Design review of a nanobody against CheW

The target was the chemotaxis protein CheW from Xanthomonas perforans.

Target sequence: LDVMPGDADVAAQYLTFQLDGETFATSILGIREIIQYRAPTPVPSMPDCVRGVINLRGAVVPVVDLQSRLGRADSTIGKRSCIVIVASEQAQGTQVIGVLVDAVNAVIEQAEQDIEAA

Starting nanobody, numbered sequentially rather than by an antibody scheme: QVQLVESGGGSVQAGGSLRLSCAASGSIFSINEMGWYRQAPGKQRELVAAIYFGVIIHYADFVKGRFTISRDNAKNTVYLQMNSLKPEDTAVYYCKAAIYPSPGDPRDYEYWGQGTQVTVSS

The two are predicted to dock like this:
């Protein structure tokens, strides 16, 4: 994804995706890549939202399933399932995670989050 | 060990706007989820909007297109911009933060603010 300098002056662009019939979004600026589902290696005794880890070009990336945070059963893997690799800038450094999704929809544009005219 | 303080509530006429703020303090570097819930009189508390891992956004169906959740660059304050307010948006709005399990601590933690009243009159 290629984003011009001065991003604050451009309408935000989001990738939308499906999880258990619900639509989620993430800024395209944080997306590293989208990969086909592949079964993560389970991490024993981990809580329900962490399916395991995958090896992404030598990096260990945790794969999370947000359905359990919504109070629902774990996601069922289907034909369109994929993992959205996202980076989040944290105070302690960049965190990279994979988010298990049922399907990726489309890129949408949204007005400035603050809606300054209000 | 996370404290949340909401602000920005108040009264507004239908069609108006309000911006809620939620300042987090304490063990803020471990926070994986922040979001807004609301509870109207006689109703159960319900999700309004959430940010997961600082980057994944989810809005409840009833607020899409009218409300925008955001986080500042310091990642310790979350905002809810509420536009085109309706009387049915009248509720106490609560900030939530969650710390998800890690290799060293498999437990979930949830923290809630005290709530801020939003009143939308006809």

All structures and binding changes described here were computed predictions, not measurements.

The first variant made the change I57F in the binder's CDR2, where I57 formed a backbone hydrogen bond with target A25. With phenylalanine swapped in, the nanobody ended up a stronger predicted binder. The pose shifted, the bond survived, and the ring lay against target Y14 and A25, while binder F53 reached target C49. The added nonpolar contact probably helped. This variant became the incumbent, the best design so far and the base for further changes.

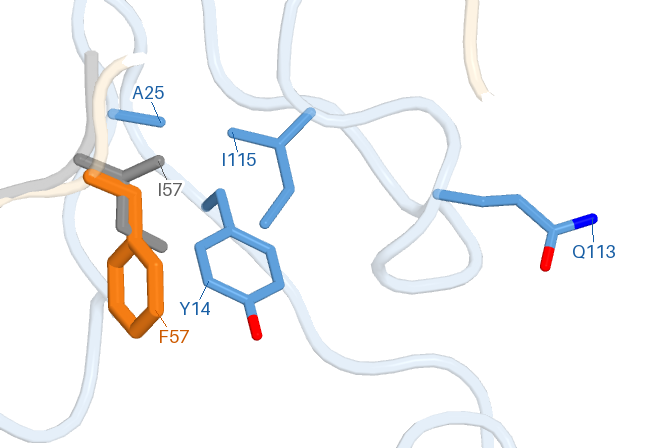
I57F near target Y14 and A25, with the old side chain gray, the new one orange and target residues blue. In every panel, a dashed line is a polar contact in that particular model; the text follows the consensus of the predictions, so the two can differ.

Next came F29Y in CDR1 and D108E in CDR3. The F29 backbone had hydrogen-bonded to target Q92, and D108 had formed a salt bridge with target R69. Together the changes rendered the binder less potent than the incumbent in the model. The salt bridge persisted, but in a shifted pose Y29 only grazed target A91 and Q92, and binder F53 left target C49 and L66. Those losses may explain the drop, though neither change could be blamed individually.

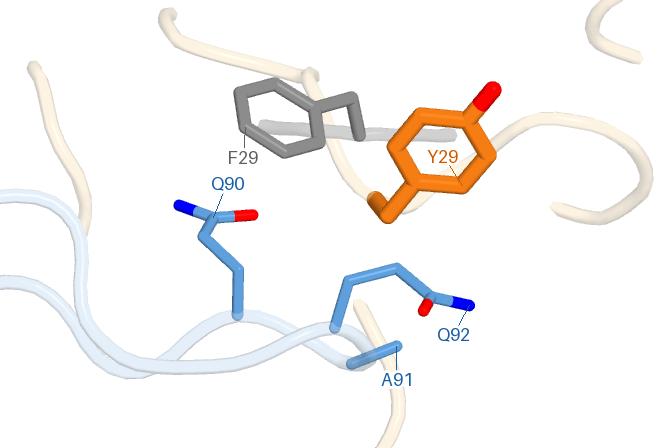
F29Y near target Q90, A91 and Q92, with the old binder laid onto the new pose.

N32R in CDR1 was paired with H58K in CDR2. N32 had only brushed target C49, while H58 hydrogen-bonded to target E22 and rested on F24. In predicted binding, the pair outperformed the incumbent. K58 made a salt bridge with target E22 and a hydrogen bond to the T23 backbone, plausibly outweighing the placement of R32 near the like-charged target R69 and the loss of binder E33's bridge to that residue. The credit could not be divided, and both changes were carried forward.

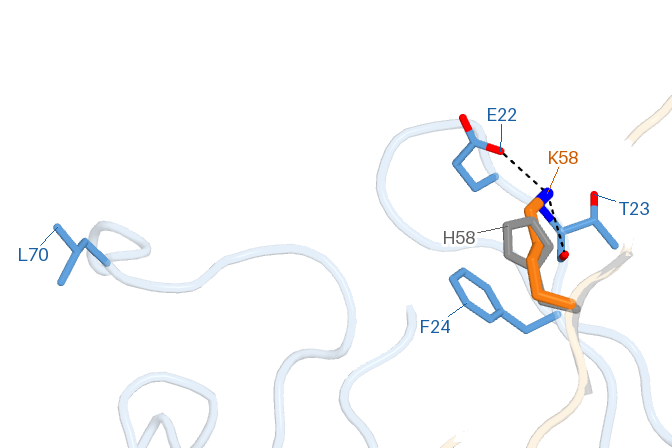
H58K beside target E22, T23 and F24.

Y52I replaced a CDR2 tyrosine that lay against target F24 and L66. The change was expected to weaken binding. The pose moved, I52 touched target F24 and R69, and both it and binder I56 were out of contact with target L66. A shorter, branched side chain probably filled this hydrophobic patch less well.

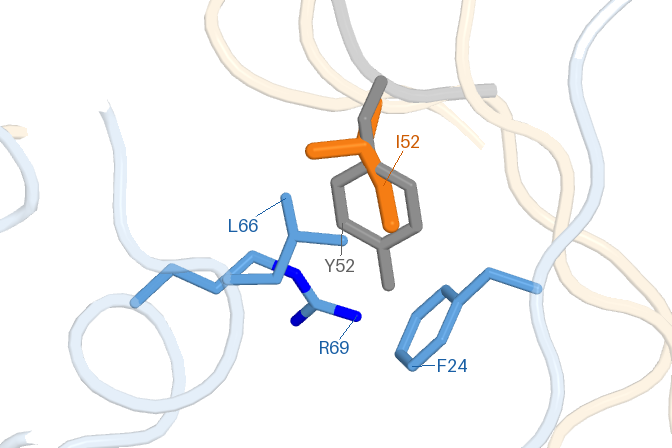
Y52I with target F24, L66 and R69.

P106T altered a CDR3 proline that skimmed the target loop from S45 to D48. The binder carrying it roughly matched the incumbent in predicted binding. T106 settled against target S45 and M46 and made a backbone hydrogen bond with D48, but these contacts brought no evident gain, and proline stayed.

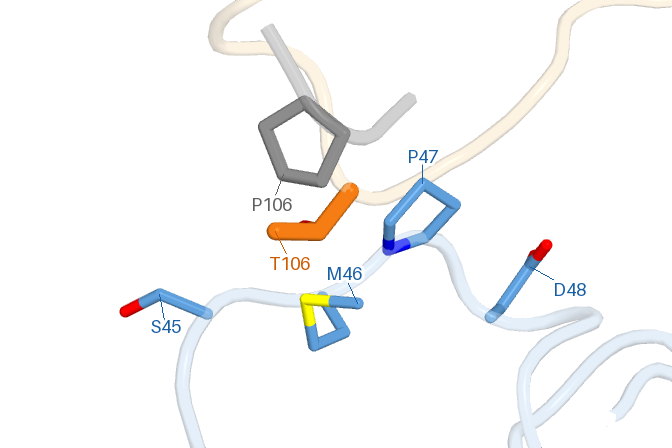
P106T beside target S45, M46, P47 and D48.

Y52L returned to the tyrosine resting on target F24 and L66. In the model, it appeared to compromise binding. Leucine kept both contacts, yet binder I56 again lost target L66. Taken with Y52I, this suggested that hydrophobicity alone was insufficient, and that tyrosine's ring or hydroxyl helped organize the neighboring packing.

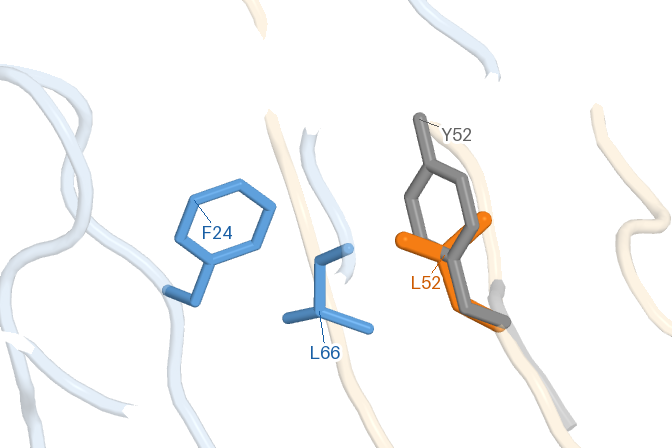
Y52L against target F24 and L66.

F29Y was then tried alone, at the residue whose backbone bonded to target Q92. The swap left a nanobody predicted to bind about as well as the incumbent. Y29 kept the bond, which needs no particular side chain, and also leaned on Q92. The extra hydroxyl seemed to matter little, and F29 was retained.

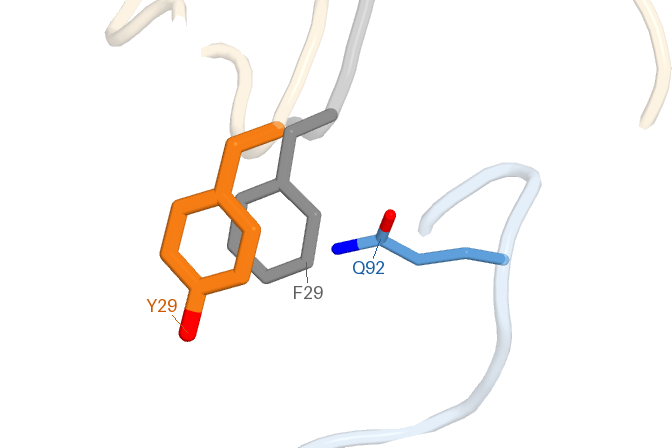
F29Y beside target Q92.

S30T changed a CDR1 serine in faint contact with target Q90 and Q92. It left the binder about equally potent in the prediction. Threonine only grazed target Q90 and Q95, so its added methyl group probably had little to bury against. The incumbent stood.

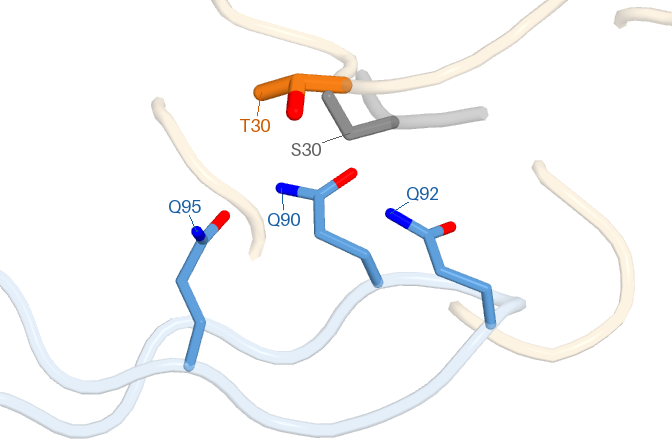
S30T near target Q90, Q92 and Q95.

The next variant combined I31R in CDR1 with Y52F. The I31 backbone had hydrogen-bonded to target Q90, and Y52 had covered target F24 and L66. The computed standing of this pair was far below the incumbent. F52 kept both contacts and added target R69, whereas R31 found no stable partner. Losing the Q90 bond was a plausible cause, but the missing tyrosine hydroxyl could also have contributed.

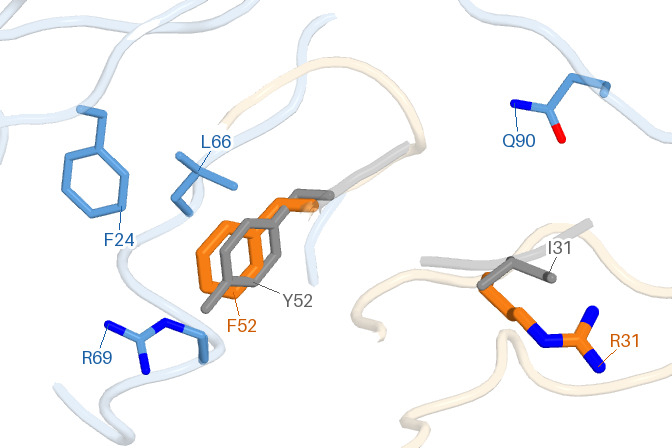
Y52F and I31R with target F24, L66, R69 and Q90.

G54S in CDR2 came with P106L. G54 had lightly touched target E89, and P106 the loop from target S45 to D48. The expected effect was weaker binding. S54 hydrogen-bonded to target S88 and the E89 backbone, and L106 met target M46 and P47. However, binder I56 lost target L66 and binder K58 lost its salt bridge to target E22. The new contacts may have come at the expense of better ones.

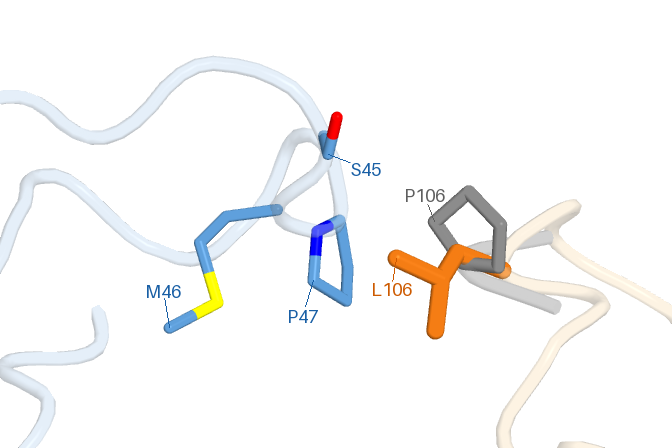
P106L beside target S45, M46 and P47.

D108E was then tested alone, in an incumbent where D108 no longer had a lasting target contact. The binder carrying it outperformed the incumbent in predicted binding. E108 itself only brushed target D48, but binder R32 now hydrogen-bonded to the target L66 backbone and lay along Q67 and S68. The benefit was probably indirect, and dependence on R32 might explain why the earlier pairing with F29Y, which lacked that arginine, fared differently. D108E was carried forward.

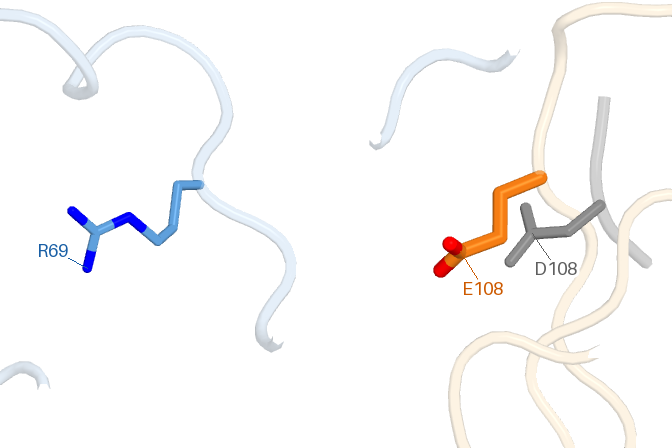
D108E with target R69.

Y52N was combined with Y59V, both in CDR2. Y52 had sat on target F24 and L66, while Y59 had no consistent contact. In the model, the pair appeared to compromise binding severely. No reliable pose emerged, so new contacts could not be read. A small polar residue would suit the hydrophobic patch poorly, although the share owed to Y59V was unknown.

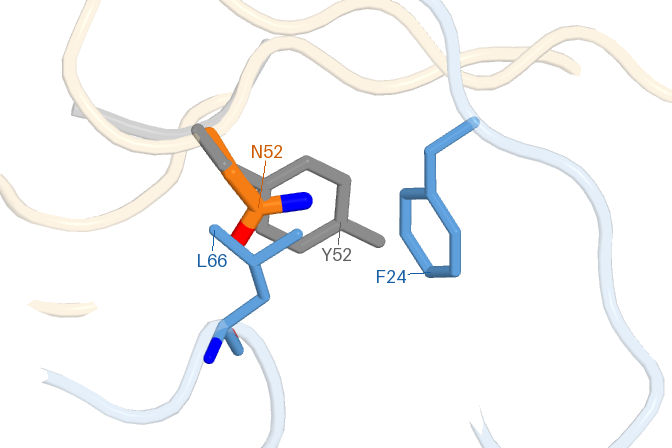
Y52N near target F24 and L66, with the variant laid onto the earlier design's pose.

Y52D and F57D replaced the ring over target F24 and L66 and the residue whose backbone paired with target A25. With both swapped in, the nanobody ended up a far weaker predicted binder. It adopted a different pose in which neither aspartate held on to the target. Burying charges against a largely nonpolar surface is costly, which probably disfavored the original arrangement.

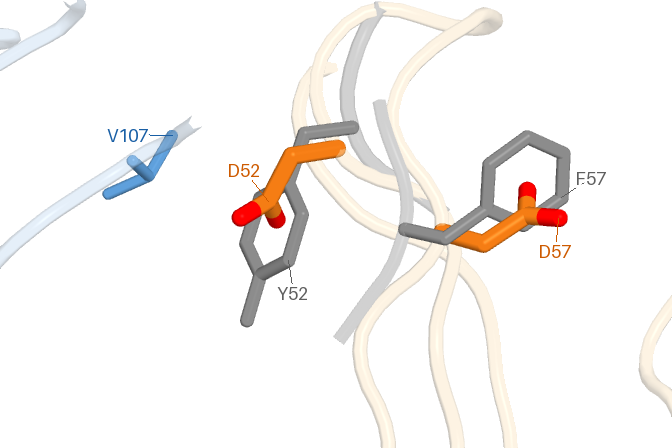
Y52D and F57D with target V107, the old binder laid onto the new pose.

Y59Q changed only the CDR2 tyrosine that had no regular target partner. It rendered the binder less potent in the prediction. Q59 had no such partner either, but the pose shifted and binder R32 lost its hold on target L66, Q67 and S68. The tyrosine may have supported the binder's own shape, though the contacts did not establish this.

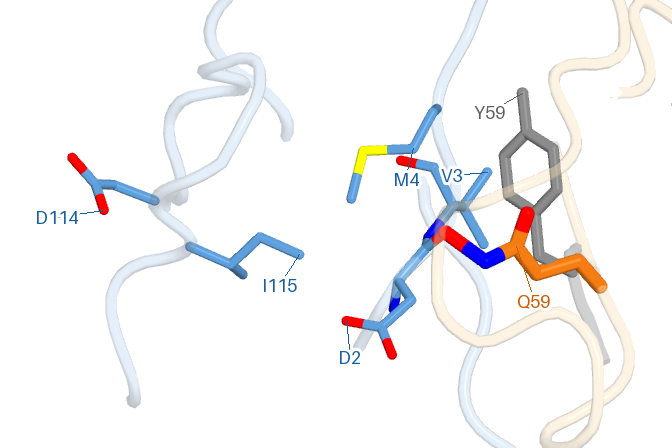
Y59Q with target D2, V3, M4, D114 and I115.

I56V was paired with Y59H. In CDR2, I56 had nestled among target F17, F24, L66 and V99, while Y59 made no steady contribution to the interface. The pair underperformed the incumbent by a wide predicted margin. The binder docked differently, with V56 making only a backbone hydrogen bond to target T26, and H59 meeting target E22 and F24. Either poorer filling of the hydrophobic cluster or loss of the tyrosine could have prompted the move.

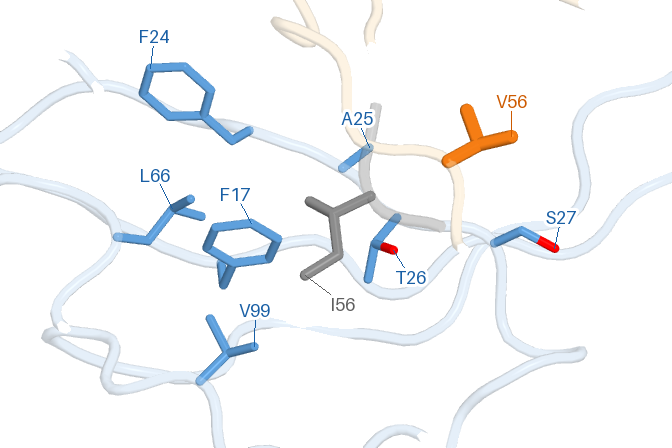
I56V among target F17, F24, T26, L66 and V99.

Y100L replaced a CDR3 tyrosine that rested on target P47 and C49 and hydrogen-bonded to the C49 backbone. The change was expected to weaken binding sharply. Leucine hardly reached either residue, the pose shifted, and binder R32 left target L66, Q67 and S68. Tyrosine's reach, flat ring and hydroxyl probably anchored this side of the interface.

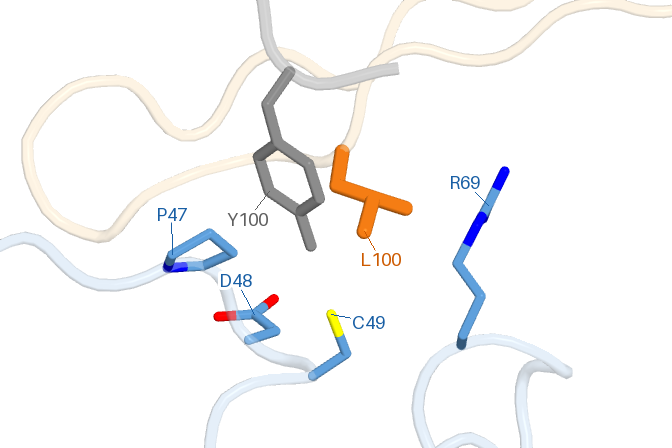
Y100L near target P47, D48, C49 and R69.

I31L and I56V were made together. I31 had supplied the backbone bond to target Q90, and I56 had contacted target F17, F24, L66 and V99. The binder carrying both fell short of the incumbent in predicted binding. L31 had no lasting contact, the shorter V56 no longer reached target V99, and binder F53 lost a backbone bond with target E89. Either change could have loosened the fit.

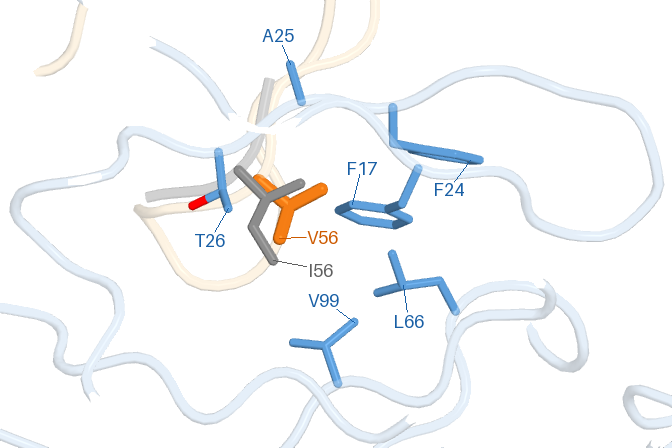
I56V with target F17, F24, L66 and V99.

I31K changed only the isoleucine whose backbone bonded to target Q90. In the model, it appeared to compromise binding badly. K31 merely skimmed target Q90 and A91, the pose shifted, and binder R32 lost target L66, Q67 and S68. Arginine, leucine and lysine had all forfeited the Q90 bond, suggesting that the beta-branched isoleucine held CDR1 in the shape needed to make it.

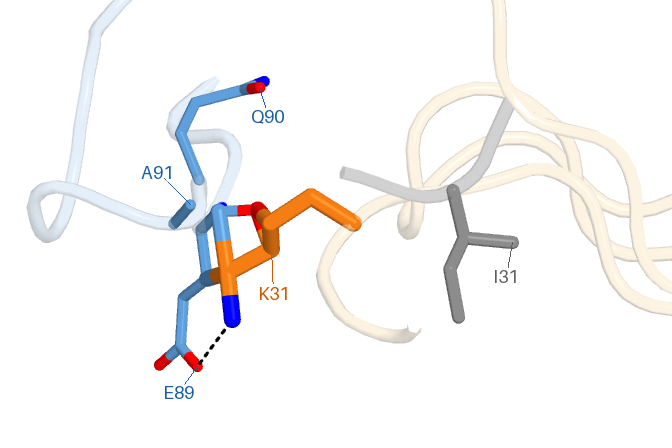
I31K near target E89, Q90 and A91, with the old binder laid onto the new pose.

The best design overall carried N32R, I57F, H58K and D108E. It had a confidently modelled interface and was predicted to bind far better than the starting nanobody.

Final sequence: QVQLVESGGGSVQAGGSLRLSCAASGSIFSIREMGWYRQAPGKQRELVAAIYFGVIFKYADFVKGRFTISRDNAKNTVYLQMNSLKPEDTAVYYCKAAIYPSPGDPREYEYWGQGTQVTVSS

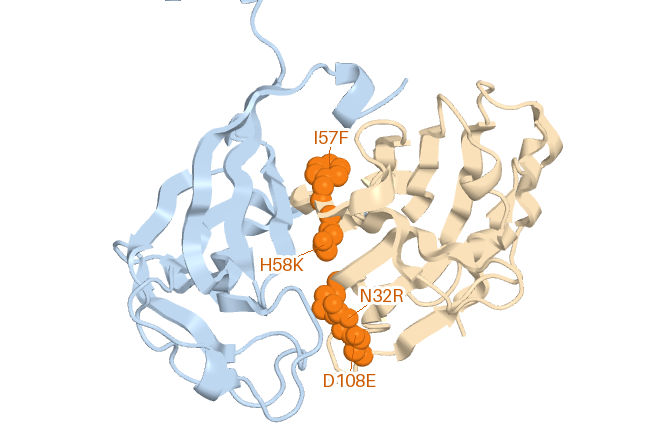
The final complex, with the target pale blue, the binder pale orange and side chains differing from the start as orange spheres.

The predictions favored a binder that covered CheW's hydrophobic strand surface with CDR2. This meant tyrosine at 52 over target F24 and L66, and isoleucine at 56 among target F17, F24, L66 and V99. Binder F53, never varied, contacted target C49, V64, L66 and I97. Phenylalanine was preferred to isoleucine at 57, whose backbone paired with target A25.

Around that core, the predictions favored tyrosine at 100 against target P47 and C49, and isoleucine at 31 with its backbone bonded to target Q90. They also favored the jointly introduced K58, beside target E22 and F24, and R32, which lay along target L66 to S68 once position 108 was glutamate. Conservative changes at binder 29 and 30, and threonine at 106, made little difference.

The models argued against aliphatic replacements for binder Y52 or Y100, lysine at 31, and replacing Y59 despite its lack of steady contact. On evidence from paired changes only, they also discouraged small polar or acidic residues at 52, aspartate at 57 and valine at 56. New contacts at the edge were no predicted advantage when the packing around target F24 and L66 suffered.